The starting design is a nanobody that rests its CDR3, part of CDR2 and a few framework residues against a Prevent-host-death family protein from Coriobacteriia. Every structure here, and every gain, loss or lack of change, is a computational estimate, not a measurement.

Target sequence: MDGSAKLPPPAPVGITELKNNFASIAKRVHDTSVPCTVLKQGRAYVAIVPVDPGYRTMGKYACNQYTRVLRRLFTFCRNAHDHRITFVLRRRNEDYVAIAPLDPPDTED

Starting nanobody: QLQLVESGGGLVQAGGSMRLSCAASRNIIGYSLGWHRQAPGKQRELVAKISGGTTKYADSVKGRFTISRDNTKNTVYLQMNSLKVEDTAVYYCAAMDLRNYEFYWGQGTQVTVSS

Here is the predicted structure of the unmutated complex.
């Protein structure tokens, strides 16, 4: 009876898989508060993360409508990564999830 | 790496109370902390989260469970009152680094609520 107890952190997804499954991934992140790591060419790139009030103290952020971000998802991910901006996606006048840059592995800690 | 170790689980009668603890191996300032649970045959679900003094609870536990943290002891707690058989699950402590969104799970502690 170990099947459910073996669930690791959600597996990372590739950028194309994110595009194809964004609604379900975002809902899971929103509902569970467990982030989803997004890979580009096998490397950590951005993450889909729950919205946390601490965004304002952690760096640059910008708010955008959920549907606008989805239509241009690759561009928002690239801008998050390249410019270290967290994009808070709003849906029905609420903060829903965010796209956040990831640091390279083995940075400062 | 952040390591999380849960304790306090066990067997309890319905209507009873139990307190879970989660000890972190490092300072927990800068982390969002939470409890998740997984009942047999079900998906793991968020039970409670605490971040910067703000809390969030699953609807099924509101008013019965309370999450809290003690930063000086690097410990997060889940006080569970008015327990129901439906609360039977493995409870997992979780932490998310608010700087880089790295996510850490504990190994889990079994809570069994008998009628």
């Amino acid at each position: 009876m170990d099947g459910s107890a073996k669930l690791p952190p959600p597996a990372p997804v590739g950028i194309t898989e994110l595009k194809n499954n964004f609604a379900s991934i975002a809902k899971r992140v929103h509902d569970t508060s467990v982030p989803c790591t997004v890979l580009k060419q096998g490397r950590a790139y951005v993450a889909i993360v729950p919205v946390d009030p601490g965004y304002r103290t952690m760096g640059k952020y910008a708010c955008n409508q959920y549907t606008r971000v989805l239509r241009r998802l690759f561009t928002f991910c690239r801008n998050a990564h390249d410019h270290r901006i967290t994009f808070v996606l709003r849906r029905r006048n609420e903060d829903y999830v965010a796209i956040a840059p990831l640091d390279p592995p083995d940075t400062e800690d | 790496q952040l390591q999380l170790v849960e304790s306090g689980g066990g067997l309890v009668q319905a209507g009873g109370s139990m307190r879970l603890s989660c000890a972190a191996s490092r300072n927990i300032i800068g982390y969002s902390l939470g409890w998740h649970r997984q009942a047999p045959g079900k998906q793991r679900e968020l039970v409670a989260k605490i971040s910067g003094g703000t809390t969030k609870y699953a609807d099924s536990v509101k008013g019965r469970f309370t999450i809290s943290r003690d930063n000086t002891k690097n410990t997060v707690y889940l006080q569970m009152n008015s327990l129901k058989v439906e609360d039977t699950a493995v409870y997992y402590c979780a932490a998310m680094d608010l700087r880089n969104y790295e996510f850490y799970w504990g190994q889990g502690t079994q809570v069994t609520v008998s009628s």

Numbering is sequential along each chain and follows no antibody scheme. In CDR3, M96 lies against target P35 and P50, L98 against target D52, R99 against target M58, Y101 against target V49 and A100, and F103 against target V34 and P35. From CDR2, K49 and S51 hydrogen-bond to target S33 and D52, respectively. Framework residues H36 and L46 meet target T32, and W105 covers target V34. Each step applies its swaps to the best design so far, called the parent sequence.

The first step, S32->A/N100->S/Y101->H, is expected to enhance affinity and becomes the parent sequence. Binder H101 keeps the tyrosine's contact with target V49 and trades target A100 for packing and a hydrogen bond with Y55. Binder positions 32 and 100 only graze the target before and after, while binder R99 gains a salt bridge to target D103. The swaps arrive together, so none can claim the gain alone.

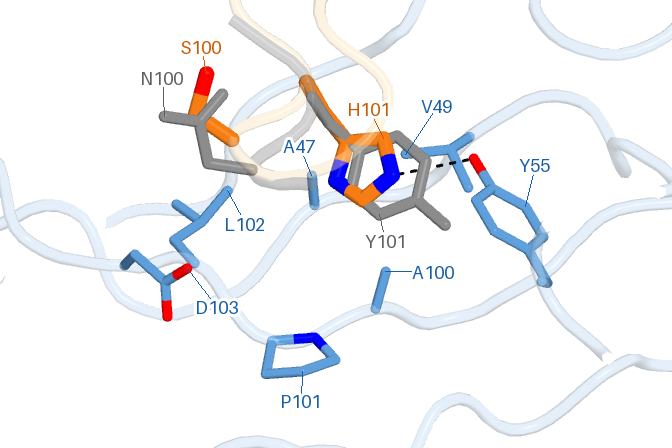
Y101->H and N100->S near target V49, Y55, L102 and D103, with old side chains in gray, new ones in orange and target residues in blue. In every panel, a dashed line is a polar contact in that particular model; the discussion ignores those that don't recur across predictions.

M96->W/R99->E/F103->M gives a large predicted loss. The tryptophan spreads beyond target P35 and P50 to V49, D52 and Y55, and the pose shifts. Binder E99 cannot keep the salt bridge to target D103, M103 lets go of target V34, and binder K49 leaves target S33 for D52. The bulky ring may win its extra contacts by displacing the rest of the interface.

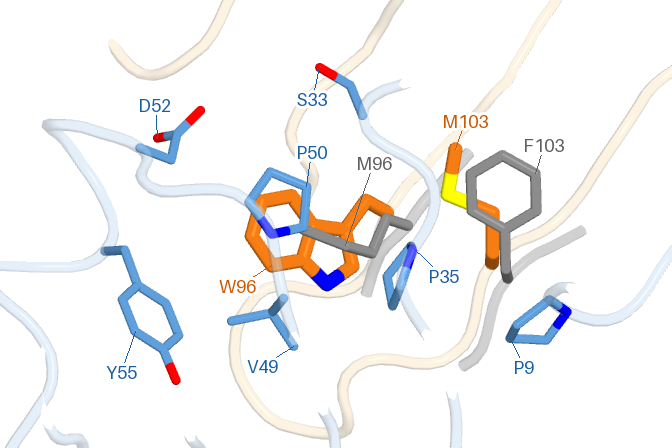
M96->W and F103->M beside target P35, V49, P50, D52 and Y55.

With T54->V alone, predicted binding is essentially unchanged, and the swap is not kept. Valine is close to threonine in shape and sits on target P53 just as it does. The salt bridge from binder R99 to target D103 disappears at no evident cost, which suggests that it is not essential.

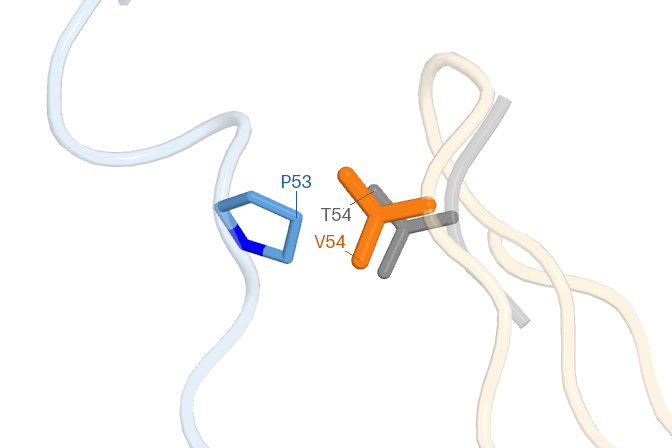
T54->V next to target P53.

K49->H/M96->V/F103->I ranks far worse than the parent sequence. The histidine touches target S33 without the lysine's hydrogen bond, the shorter valine holds target P35 but not P50, and the isoleucine keeps target V34 while exchanging P35 for P10. New contacts from binder R99 and H101 do not compensate. Thinner cover over target P35 and P50 and the missing hydrogen bond are both plausible causes.

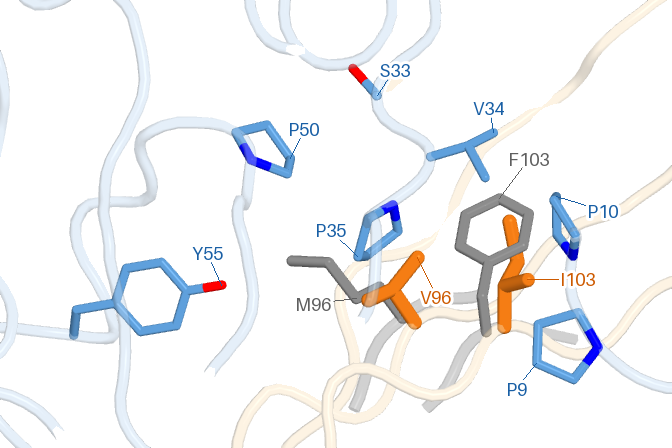
F103->I and M96->V with target P10, V34, P35 and P50.

S100->L/H101->L is predicted to be very harmful. The variant has no reliable placement on the target, so its contacts cannot be read. In the parent sequence, S100 only brushes target L102, whereas H101 lies on target V49 and hydrogen-bonds to Y55. Leucine offers neither a ring nor a polar group, making binder position 101 the likelier source of trouble.

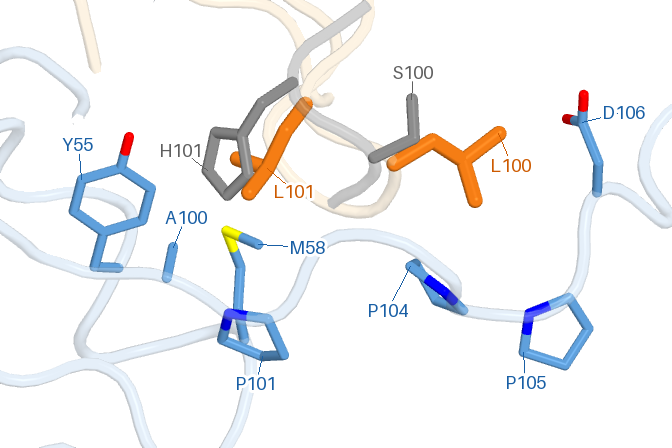
H101->L and S100->L with target Y55, M58, A100 and P101.

S51->R/R99->D/F103->Q is expected to reduce affinity sharply, and the binding geometry becomes uncertain. A long arginine replaces the small serine that bonds to target D52, and a polar glutamine replaces the ring on target V34 and P35. Aspartate removes the like-charge pairing of binder R99 with target R84, but could itself be repelled by target D103. Any of these may contribute.

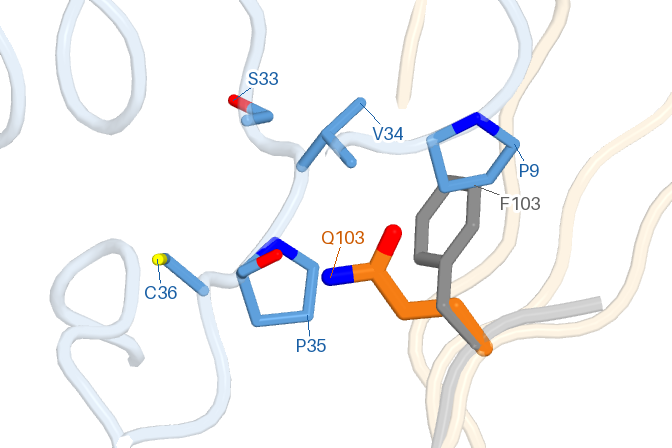
F103->Q, overlaid on the parent sequence's pose, near target S33, V34 and P35.

Predicted binding is greatly reduced by A32->K/L98->Y/H101->I. No dependable pose emerges, leaving only the old contacts as a guide. Binder A32 and L98 both lie near target D52, with L98 also on target M58, so enlarging both may crowd that area. Isoleucine also cannot reproduce the histidine's hydrogen bond to target Y55.

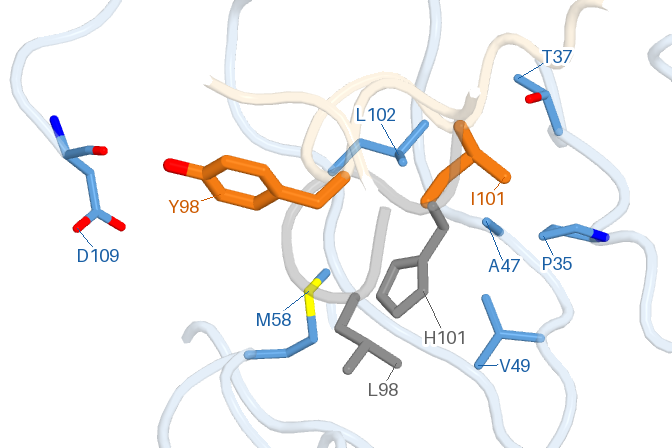
H101->I and L98->Y with target P35, V49, M58 and L102.

The step S51->A/L98->P ranks worse. Alanine still touches target D52 but lacks the hydroxyl that bonded to it, and proline lies on target Y55 and M58 where leucine covered D52 and M58. The nanobody shifts, and its G30 and A32 form backbone hydrogen bonds to target Y55. Meanwhile binder T54 leaves target P53, and binder R99 and H101 lose their salt bridge and hydrogen bond. The new arrangement apparently gives up more than it recovers.

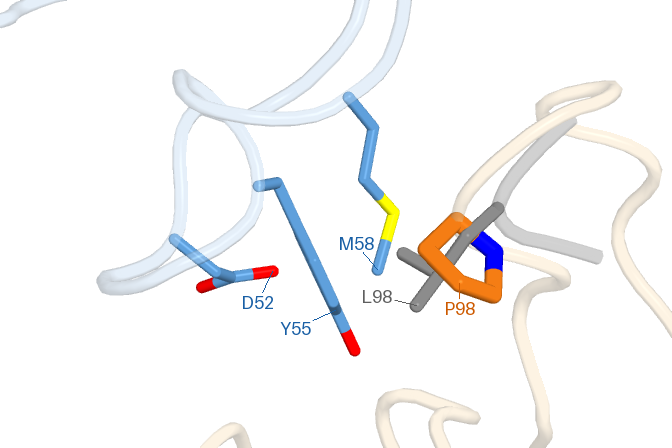
L98->P beside target D52, Y55 and M58.

K49->R/L98->D/F103->A brings a steep predicted loss, with no trustworthy model of the complex. Judging from the parent sequence, aspartate would put a negative charge beside target D52, and alanine would uncover target V34 and P35. Arginine keeps the lysine's charge but may not keep its hydrogen bond to target S33.

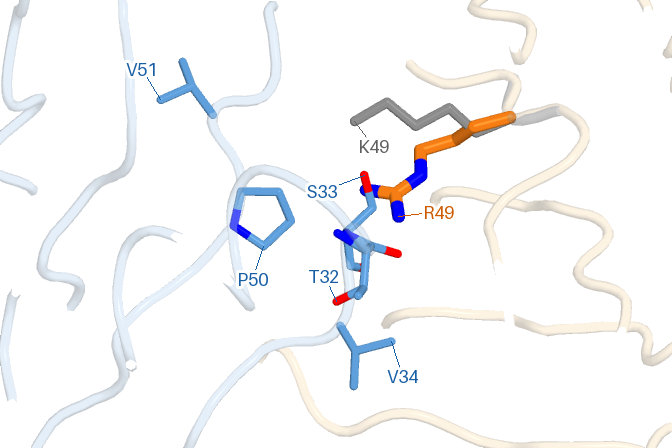
K49->R, overlaid on the parent sequence's pose, near target T32, S33 and V34.

R99->P/S100->N ranks far worse and leaves the docking unresolved. Asparagine merely restores the starting residue at a position with little target contact, so suspicion falls on the proline. It removes the charge that pairs with target D103 and, perhaps more importantly, restricts the CDR3 backbone.

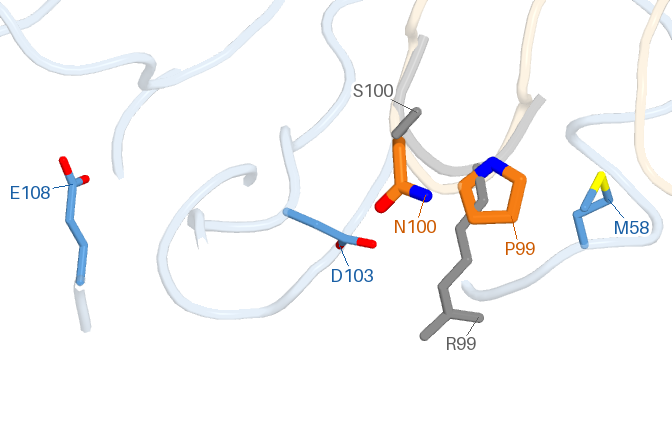
R99->P and S100->N with target M58, D103 and E108.

L98->K/H101->W is expected to reduce affinity greatly. The lysine forms a salt bridge with target D52, and the tryptophan spans target P35, A47, V49, A100 and L102 while hydrogen-bonding to the backbone of target P101. These favorable-looking contacts do not explain the result. The cost may lie in what goes missing: leucine's packing on target M58, histidine's bond to target Y55 and the salt bridge of binder R99.

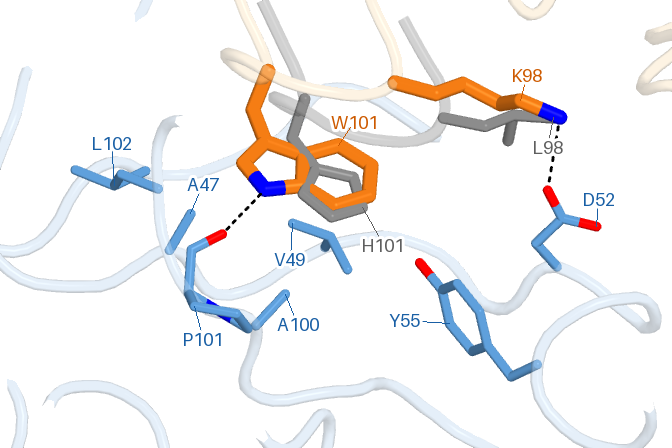
H101->W and L98->K among target V49, D52, Y55, P101 and L102.

S51->R/L98->F/S100->G is another large predicted loss, and the nanobody cannot be placed with confidence. Binder S51 and L98 both meet target D52 in the parent sequence, and larger side chains at both may not fit, even though arginine complements the charge. Glycine could also loosen CDR3.

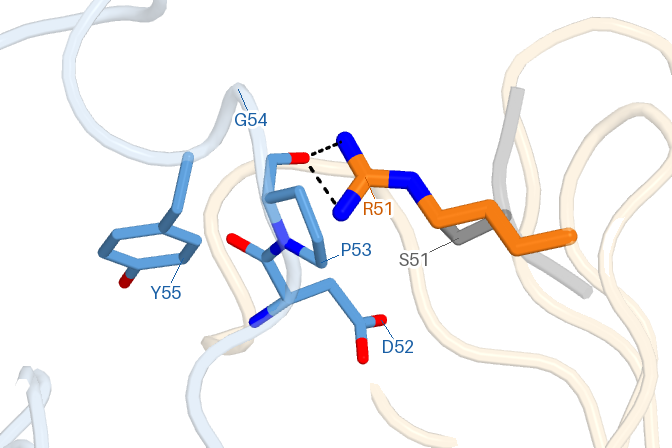
S51->R with target D52, P53, G54 and Y55.

T54->V/L98->N is predicted to be strongly harmful. Valine again sits on target P53, and because that swap is harmless alone, the loss points to binder position 98. Asparagine keeps target M58 but loses D52. Binder R44 gains a hydrogen bond to the backbone of target A5, and binder R99 loses its salt bridge, as it does with valine alone. Asparagine is near leucine in size, so leucine's nonpolar surface is probably what matters.

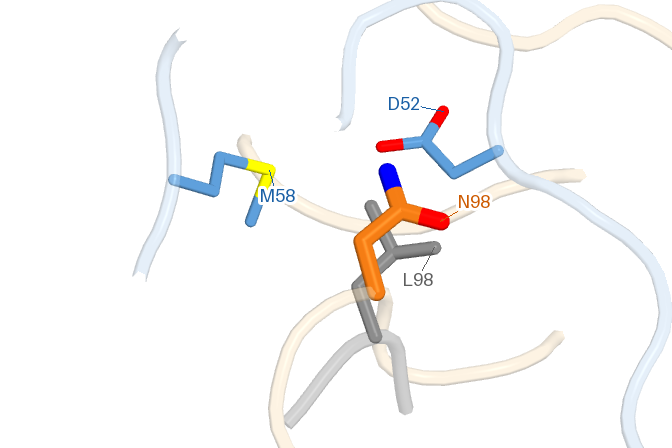
L98->N beside target D52 and M58.

With M96->R/L98->E/F103->Y, predicted binding is severely reduced and no credible pose remains. Two nonpolar side chains become charged: arginine would face target P35 and P50, which offer no countercharge, and glutamate would approach the acidic target D52. The tyrosine's effect cannot be separated from theirs.

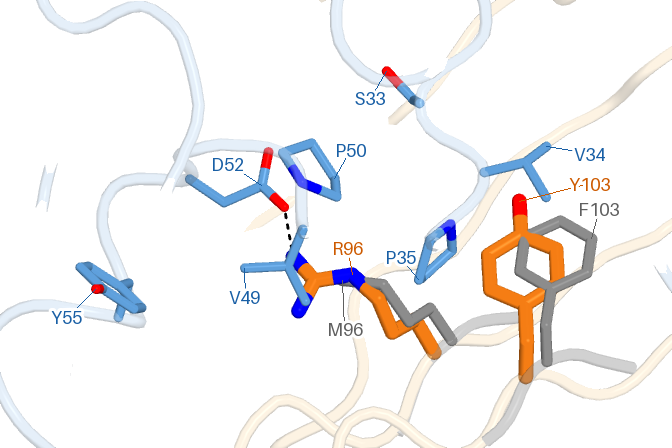
F103->Y and M96->R with target V34, P35, P50 and D52.

R99->I/F103->Y also ranks far worse, again without a well-defined complex. Tyrosine adds a hydroxyl to a ring that lies on the nonpolar target V34 and P35, while isoleucine puts a branched hydrophobic group near the charged target R84 and D103. Either swap could be responsible. The parent sequence remains the one from the first step.

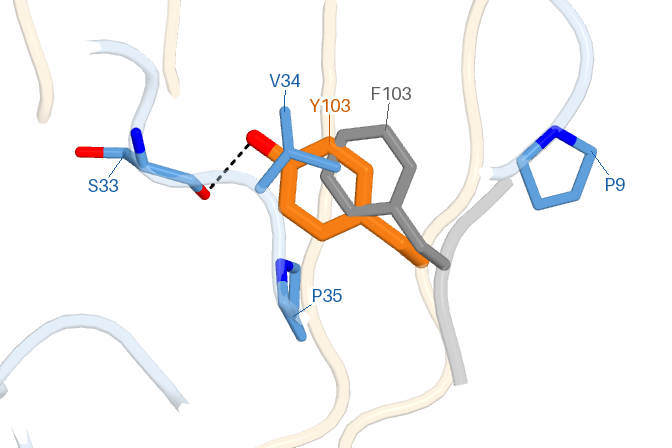
F103->Y near target P9, S33, V34 and P35.

G52->H/T54->V yields a predicted gain, and both swaps are carried forward. Binder G52 has no steady target contact, whereas the histidine reaches target G54. Valine stays on target P53, which binder S51 now touches as well. Since valine alone is neutral, the histidine probably drives the gain by extending CDR2 along this target loop, although the two swaps may cooperate.

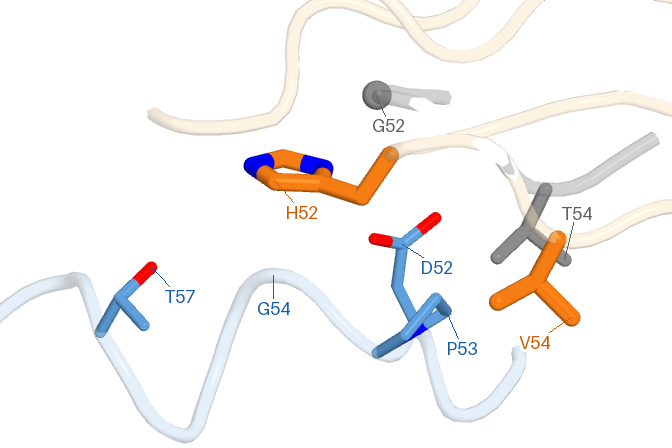
G52->H and T54->V beside target D52, P53, G54 and T57.

H101->Y, which restores the starting residue, is predicted to be helpful and is kept. The tyrosine gives up the hydrogen bond to target Y55 but lies across target P35, V49, A100 and L102, a nonpolar patch that seems to suit the larger ring. Binder H52 also gains a hydrogen bond to target D52 and contact with M58. The first step's gain may therefore have come from its other swaps, or the preference at binder position 101 may depend on the new CDR2.

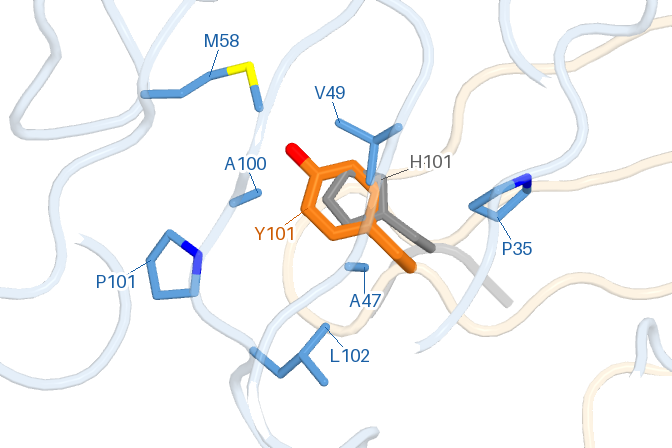
H101->Y among target P35, V49, A100 and L102.

The best design overall carries S32->A/G52->H/T54->V/N100->S. It ranks far better than the starting design, and its interface is predicted with confidence.

Final nanobody: QLQLVESGGGLVQAGGSMRLSCAASRNIIGYALGWHRQAPGKQRELVAKISHGVTKYADSVKGRFTISRDNTKNTVYLQMNSLKVEDTAVYYCAAMDLRSYEFYWGQGTQVTVSS

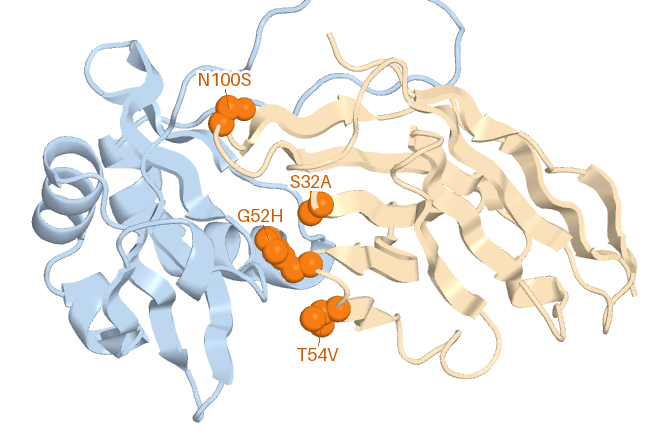
The whole final complex, with the target in pale blue, the binder in pale orange and the side chains that differ from the start as orange spheres.

The predictions favor a binder that covers the target's nonpolar surface with a largely hydrophobic CDR3. That means M96 on target P35 and P50, L98 on target D52 and M58, Y101 on the patch around target V49, and F103 on target V34 and P35, with framework W105 alongside. The evidence is most direct for leucine at 98 and for tyrosine over histidine at 101, since binder positions 96 and 103 change only in combination with others.

Around that core, the favored design keeps hydrogen bonds from binder K49 to target S33 and from binder S51 and H52 to target D52, with CDR2 lying along target P53 and G54. Binder position 54 accepts threonine or valine. Binder R99 ends with a backbone hydrogen bond to target D103; its salt bridge looks dispensable, though every combination that replaces the arginine ranks far worse.

The predictions argue against polar or charged residues at binder position 98, even with target D52 nearby. They also disfavor combinations that enlarge binder S51, replace M96 or F103, or put proline in CDR3. Extra contacts are no guarantee on this target: both variants that add a tryptophan reach more target residues at that position, and both are large predicted losses.